Mutating a nanobody against a VRR-NUC domain protein

The starting design is a nanobody that sits with its CDR2 against a VRR-NUC domain-containing protein from Pseudomonadota, with CDR1, CDR3 and the framework contributing around it. All structures and binding changes here are a computer model's predictions, not measurements. Residues are numbered sequentially along each chain, without an antibody scheme.

Target: MMTVEKDIEKYLIKRAKEIGALVRKCQWVGHNHCPDRILMLPHMTLWVEVKAPKQKPRAGQQREHERMRQHGQWVTVVASRADVDCLIAKLNDSES

Starting nanobody: EVQLVESGGGLVQAGGSLRLSCVASGIIDGLLNMAWYRQPPGNERDWVATIYKALTQYADSVKGRFTVSRDNAKNTLYLQMNSLEPEDTATYYCWDAVRKIWGQGTLVTVSS

This is the structural model for those sequences.
């Protein structure tokens, strides 16, 4: 049985590949709270945490995400297929 | 050759607002992955905000007070700074994350 989180993650992978991103599952060695996926684009790398609807990253994840952003990383959270669509639209916006 | 030039810095009282500009010259492909950093006197350079196309991120210390934006027609990146605090005093730098170039900086001083 596929969880809602797993469904959202699968949808993220599909939509990210459609805009040309290289997508990989990530895990820190020796540390906790690595975001679930990295999306690699020619001019941008984005770390994505996947949550079930209405869920937020836990406190440890939030601290790690902020530390990563402070080191120049893009880190975002998706909790629905709609969040994925919104993210992909922002990444694919030729106007910006 | 691409150069970034910041402007709009100055002296402002606490609670005030400023808008910084970063104008890029020599840009052919536009401004894709841009950031603002700041360096408080005697301290290291800290990340403030980043913009990639329509996606933005902000440091926790500035969320809700600062807004990063871009005007493609002018090849200009902006930082709107509201509700300024003395802790926001710093030299503000524009960063092009694709080309790995810094601007020269613009000084912001927030007095009480």
């Amino acid at each position: 049985m596929m969880t809602v989180e797993k469904d959202i993650e699968k949808y993220l992978i599909k939509r990210a590949k459609e805009i040309g991103a290289l997508v990989r599952k990530c895990q820190w060695v020796g540390h906790n709270h690595c975001p679930d996926r990295i999306l690699m684009l020619p001019h941008m790398t984005l770390w994505v945490e996947v949550k079930a609807p209405k869920q937020k990253p836990r406190a440890g994840q939030q601290r790690e995400h902020e530390r990563m952003r402070q080191h120049g990383q893009w880190v975002t959270v998706v909790a629905s297929r709609a969040d994925v669509d919104c993210l992909i639209a922002k990444l694919n916006d030729s106007e910006s | 050759e691409v150069q970034l030039v910041e402007s709009g810095g100055g002296l402002v009282q606490a609670g005030g607002s400023l808008r910084l500009s970063c104008v890029a010259s020599g840009i052919i492909d536009g401004l894709l992955n841009m950031a603002w950093y700041r360096q408080p006197p005697g301290n290291e350079r800290d990340w403030v905000a980043t913009i990639y196309k329509a996606l933005t991120q902000y440091a926790d210390s500035v969320k809700g007070r600062f807004t990063v934006s871009r005007d493609n027609a002018k090849n200009t990146l902006y930082l709107q700074m509201n509700s300024l605090e003395p802790e926001d005093t710093a030299t503000y730098y524009c960063w092009d994350a694709v080309r790995k170039i810094w601007g020269q900086g613009t000084l912001v001083t927030v007095s009480s």

The binder's N33, T50, Y52, L55 and Q57 surround the target's W74. Binder L32 and V98 rest on target H43, binder W47 lies against target R69 and Q70, and binder K53 and A54 hydrogen bond to the target backbone at L91 and K90, respectively.

The first mutant combines N33V and K53R. N33, in CDR1, hydrogen bonds to the target's W74 and H43 backbone, while K53 also leans on target D93. Predicted binding is reduced. Arginine keeps the D93 contact without the L91 bond, and valine only grazes the target. Valine's inability to form side-chain hydrogen bonds may be responsible, though it is not tested alone.

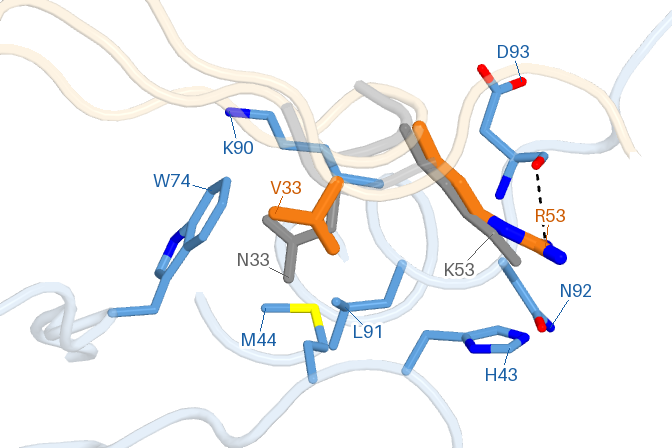
N33V and K53R near target H43, W74, L91 and D93, with old side chains gray, new ones orange and target residues blue. These views use one predicted model apiece and draw its polar contacts as dashes; the discussion ignores those that don't recur across predictions.

Next come I51Y and K53L, changing a CDR2 residue that skims target W74 and the lysine beside target L91 and D93. The modelled interaction gets much weaker. No reliable pose emerges, so neither mutation can be singled out.

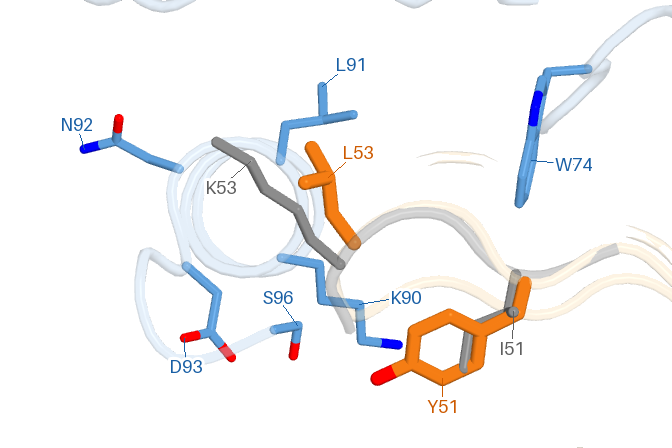
I51Y and K53L laid onto the earlier pose, near target W74, L91 and D93.

Y52W enlarges a CDR2 ring nestled against target M44, W74 and L91. It is predicted to be very damaging. Tryptophan touches the same residues, but binder N33, K53 and A54 lose their bonds to the target backbone, suggesting that the bigger ring pushes its neighbours out of place.

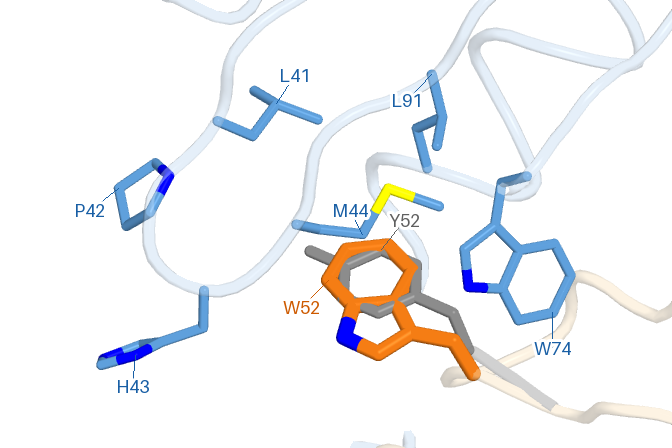
Y52W beside target M44, W74 and L91.

Q57W replaces a glutamine that hydrogen bonds to target R69 and the backbone of Q73 and V75. This is predicted to weaken binding. Tryptophan reaches target M44, L46 and T76, but the glutamine's bonds vanish and binder Y52 and L55 leave target W74. The new packing apparently cannot repay that disruption.

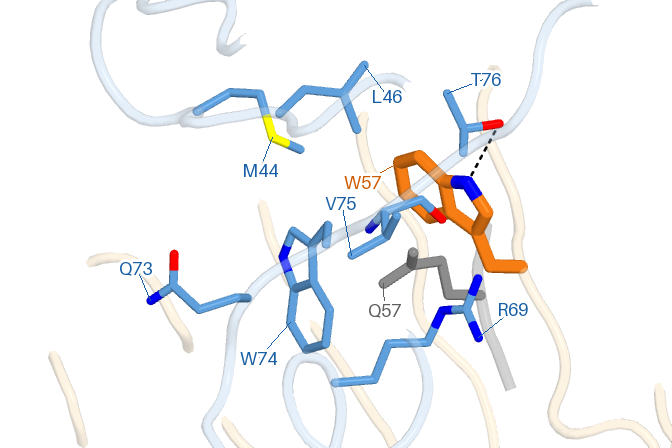
Q57W among target R69, W74, V75 and T76.

T56E puts a charge on a CDR2 position that only brushes target W74. Predicted binding is essentially unchanged. Glutamate stays equally peripheral, which probably explains the tolerance, and the starting design remains the running best.

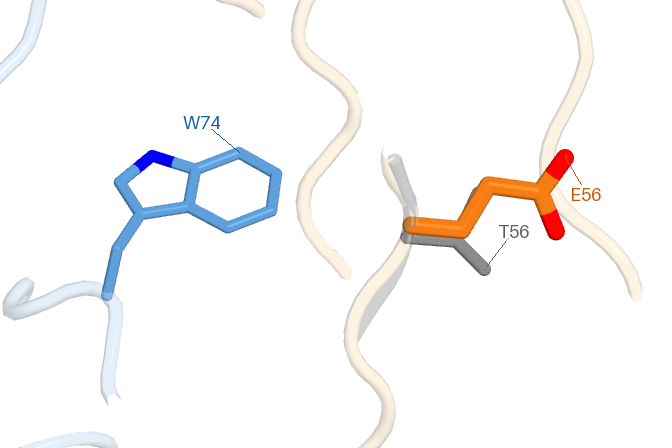
T56E near target W74.

Y52E swaps the ring against target M44, W74 and L91 for an acid. Predicted binding is sharply reduced, with no dependable pose. A carboxylate is presumably a poor partner for this hydrophobic patch.

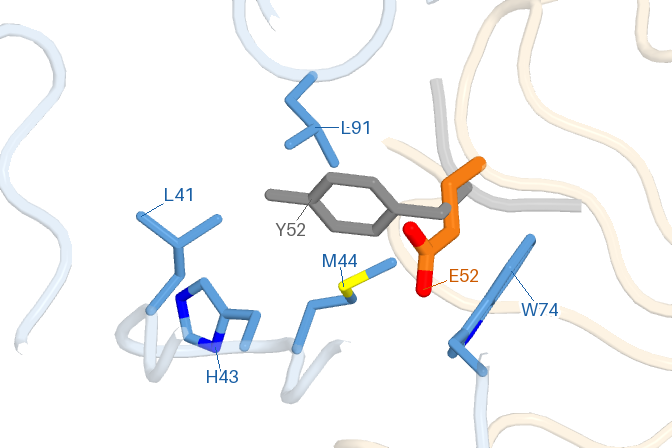
Y52E laid onto the earlier pose, near target M44, W74 and L91.

Y52I with A54S changes that same ring and the alanine tucked against target K90 and D93. The modelled interaction becomes far weaker, and the nanobody cannot be placed with confidence. Isoleucine may not reproduce the ring's flat surface, although the serine could also contribute.

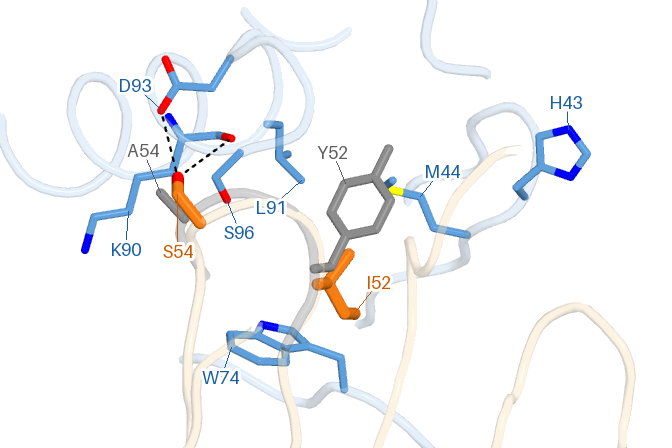
Y52I and A54S near target M44, W74, K90 and D93.

I51W adds bulk where isoleucine hardly reaches target W74. It is predicted to be damaging. Tryptophan meets the target's terminal S96, and binder A54 and R70 gain hydrogen bonds to that tail, so the contacts do not explain the loss.

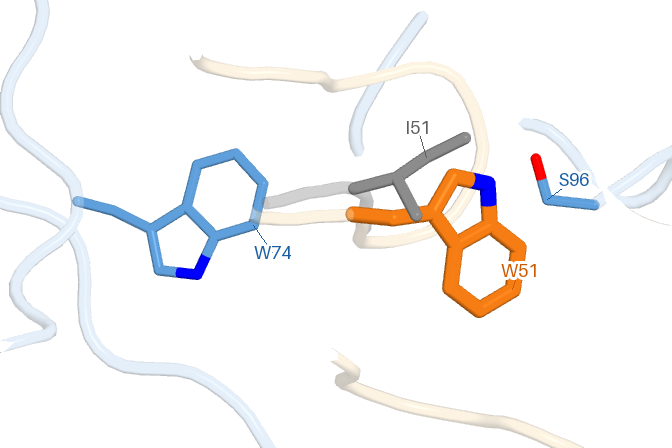
I51W with target W74 and S96.

K53E reverses the charge of the lysine touching target L91 and D93. Predicted binding is greatly reduced, and no convincing pose is found. Repulsion from D93 is plausibly part of the cause.

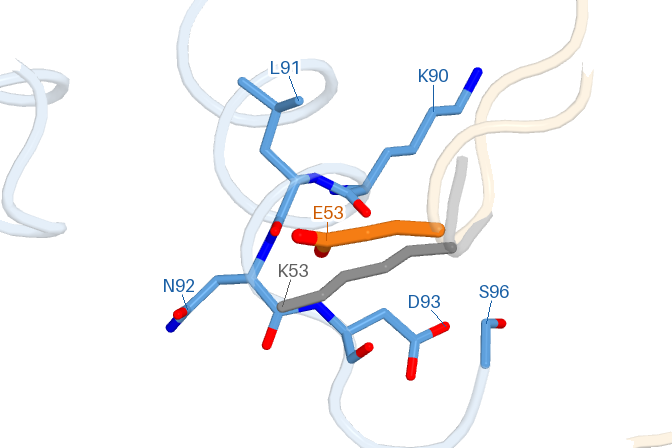
K53E laid onto the earlier pose, near target L91 and D93.

N33T and T56I alter the asparagine bonded to target H43 and W74 and the threonine at the edge of W74. The modelled interaction gets weaker. T33 makes neither bond, binder V98 leaves target H43, and I56 remains marginal. Position 33 is the likelier culprit, given that 56 tolerated glutamate.

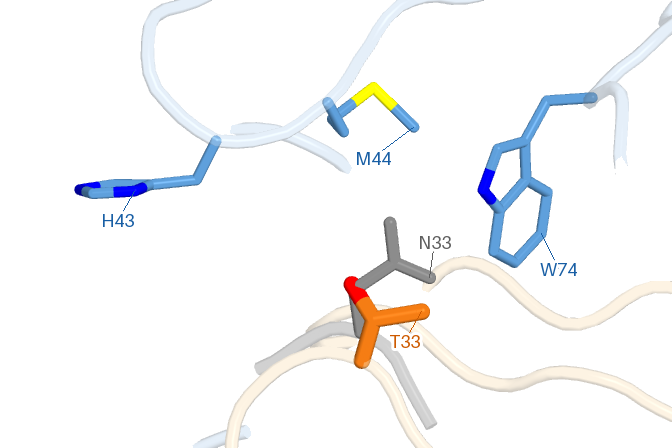
N33T near target H43, M44 and W74.

K53Y puts an aromatic ring in place of the lysine by target L91 and D93. This is predicted to weaken binding severely, leaving no trustworthy pose. Since tyrosine is neutral, the position seems to need a flexible, positive side chain, beyond simply avoiding an acid.

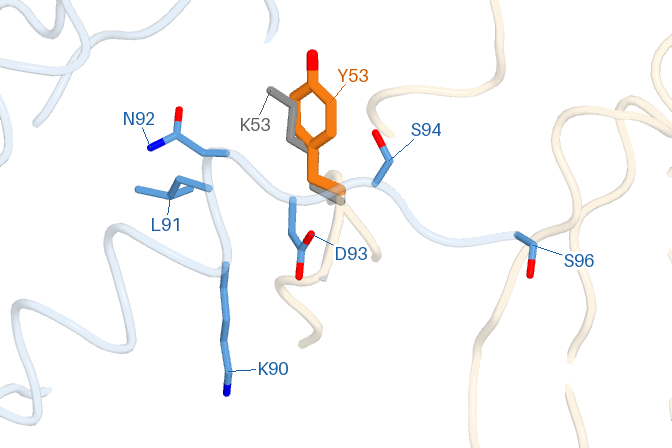
K53Y near target L91 and D93.

K53R is then paired with Q57W, changing the lysine on target D93 and the glutamine bonded to target R69, Q73 and V75. Predicted binding is reduced. Binder Y52 and L55 come off target W74 just as with Q57W alone, which points to the tryptophan.

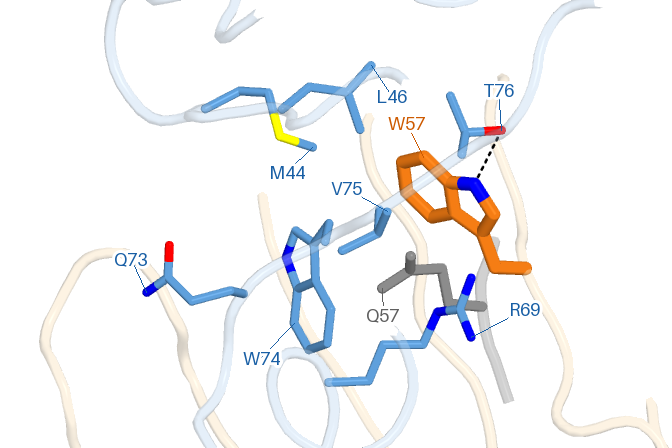
Q57W near target M44, L46, W74 and T76.

G30R in CDR1 and A97S in CDR3 change residues with no consistent target contact. Predicted binding is improved, and both join the running best. R30 just reaches target S94 and S96, while S97 stays clear. Binder Y52 picks up target H43, and K53 loses its bond to target L91. Arginine might suit the acidic tail, but the contacts give no clear explanation and neither mutation is isolated.

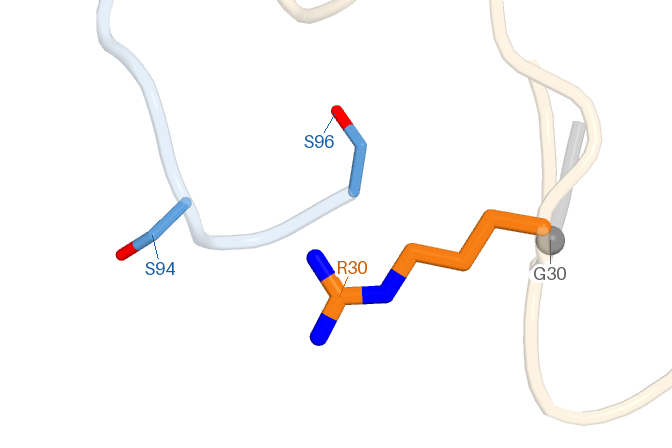
G30R near target S94 and S96.

On that background, N33M replaces the amide bonded to target H43 and W74. It is predicted to be highly damaging. Methionine lies against target M44 without either bond, and binder V98 again loses target H43. As with valine and threonine, the missing asparagine bonds probably leave that loop poorly held.

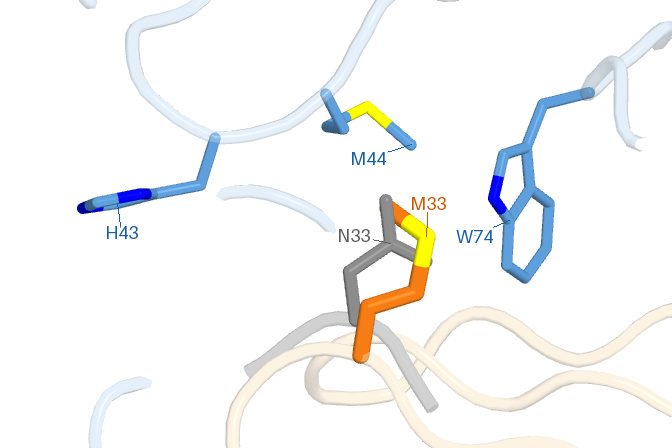
N33M beside target H43, M44 and W74.

K53R with K100Q changes the lysine resting on target D93 and a CDR3 lysine with no regular partner. The pair is predicted to be tolerated, with no clear gain, and is not kept. R53 bonds to the backbone of target L91 and D93, and binder R70 forms a salt bridge with target E95. Preserving the charge at 53 may matter more than these additions.

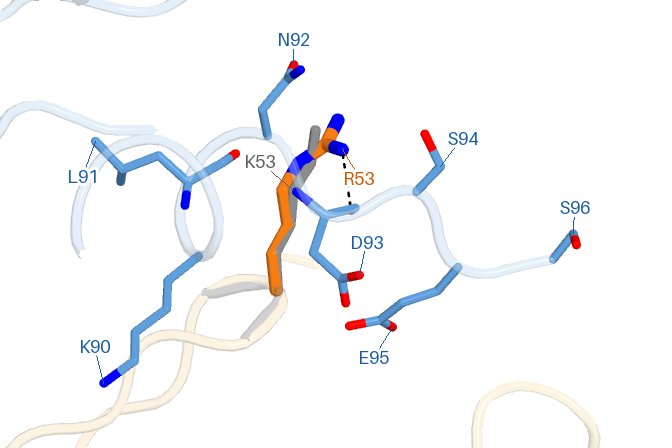
K53R near target L91, D93 and E95.

T50R lengthens a CDR2 residue that rests on target W74. The modelled interaction gets stronger, and R50 enters the running best. Arginine retains W74, adds target G72 and hydrogen bonds to the backbone of target R69 and Q73, while binder Q57 gives up its Q73 bond. Its reach likely lets it pack and donate hydrogen bonds at once.

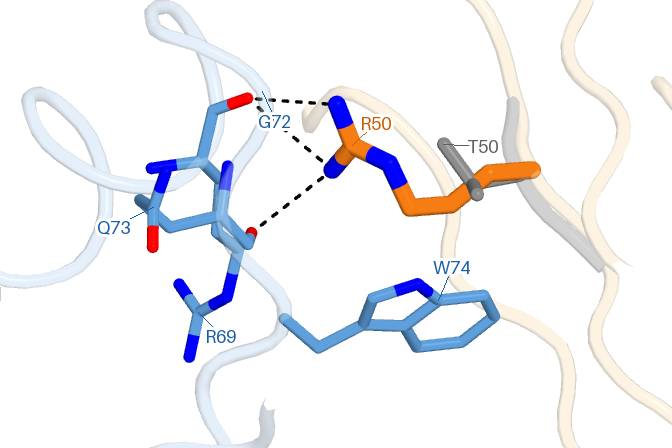
T50R among target R69, G72, Q73 and W74.

R50Q replaces that arginine, with its bonds to target R69 and Q73, by a neutral amide. Predicted binding is about unchanged, and arginine stays. Glutamine holds the Q73 bond and W74 contact, suggesting that these matter more than the charge.

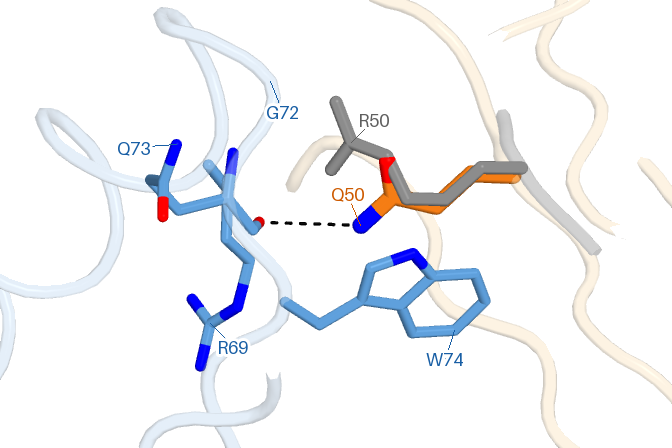
R50Q near target R69, Q73 and W74.

K53R alone changes the lysine lying against target D93. It is predicted to be tolerated but no better, so lysine stays. Arginine bonds to the backbone of target L91 and D93, a gain perhaps offset as binder N33 and N72 lose their bonds to target W74 and E95.

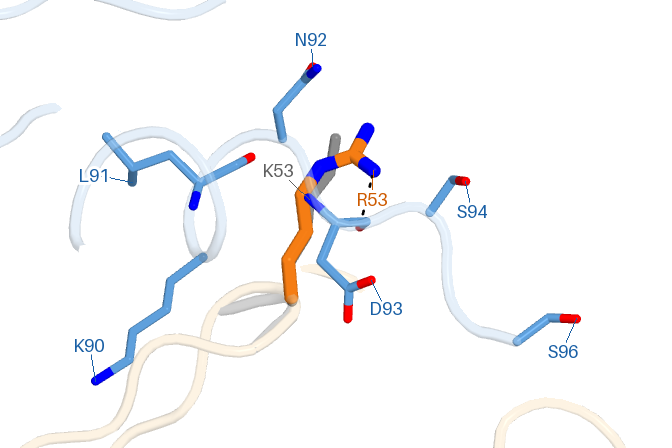
K53R beside target L91, N92 and D93.

R50Y with Y52W changes the arginine bonded to target R69 and Q73 and the tyrosine on target M44, W74 and L91. Predicted binding is much reduced. Y50 still bonds to the target backbone, but binder N33, A54 and L55 lose contacts. Y52W was very damaging alone and could account for this.

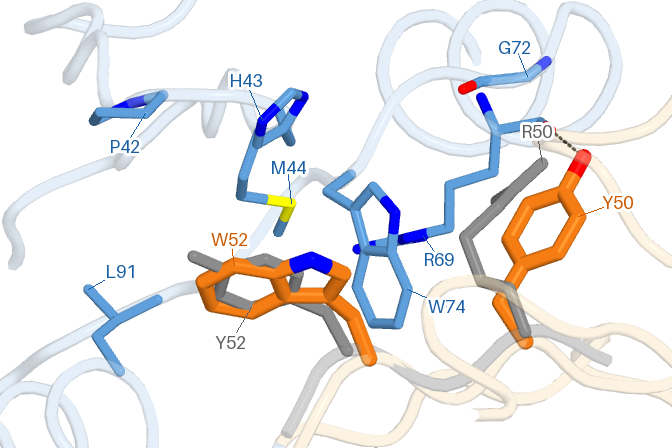
R50Y and Y52W near target M44, R69, W74 and L91.

The best design overall carries G30R, T50R and A97S. Its interface is modelled with confidence, and its predicted binding is far better than the starting design's.

Final nanobody: EVQLVESGGGLVQAGGSLRLSCVASGIIDRLLNMAWYRQPPGNERDWVARIYKALTQYADSVKGRFTVSRDNAKNTLYLQMNSLEPEDTATYYCWDSVRKIWGQGTLVTVSS

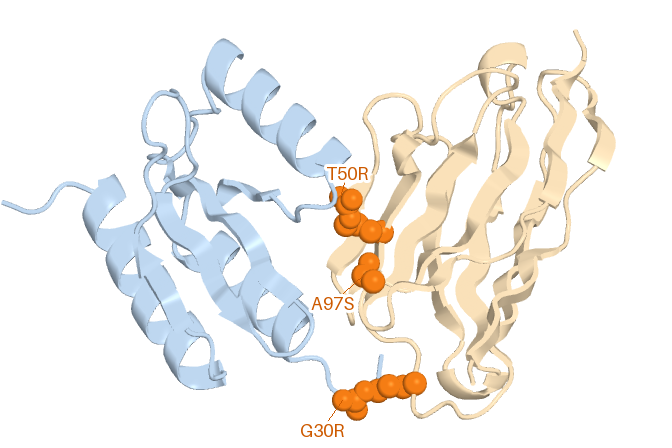
The final complex, with the target pale blue, the binder pale orange and the mutated side chains as orange spheres.

The predictions favor a binder that encloses the target's W74 and hydrogen bonds to the nearby backbone. On the binder, that means asparagine at 33, tyrosine at 52 against target M44, W74 and L91, glutamine at 57, and a long hydrogen bond donor such as arginine or glutamine at 50. Position 53 does best with lysine or arginine beside target D93. Binder A54 and L55 cover the helix around target K90, though neither is varied alone, and R30 and S97 are supported only as a pair. The changes to avoid are tryptophan at 51, 52 or 57, an acid at 52 or 53, tyrosine at 53, and loss of the asparagine at 33, even when the replacement makes new contacts.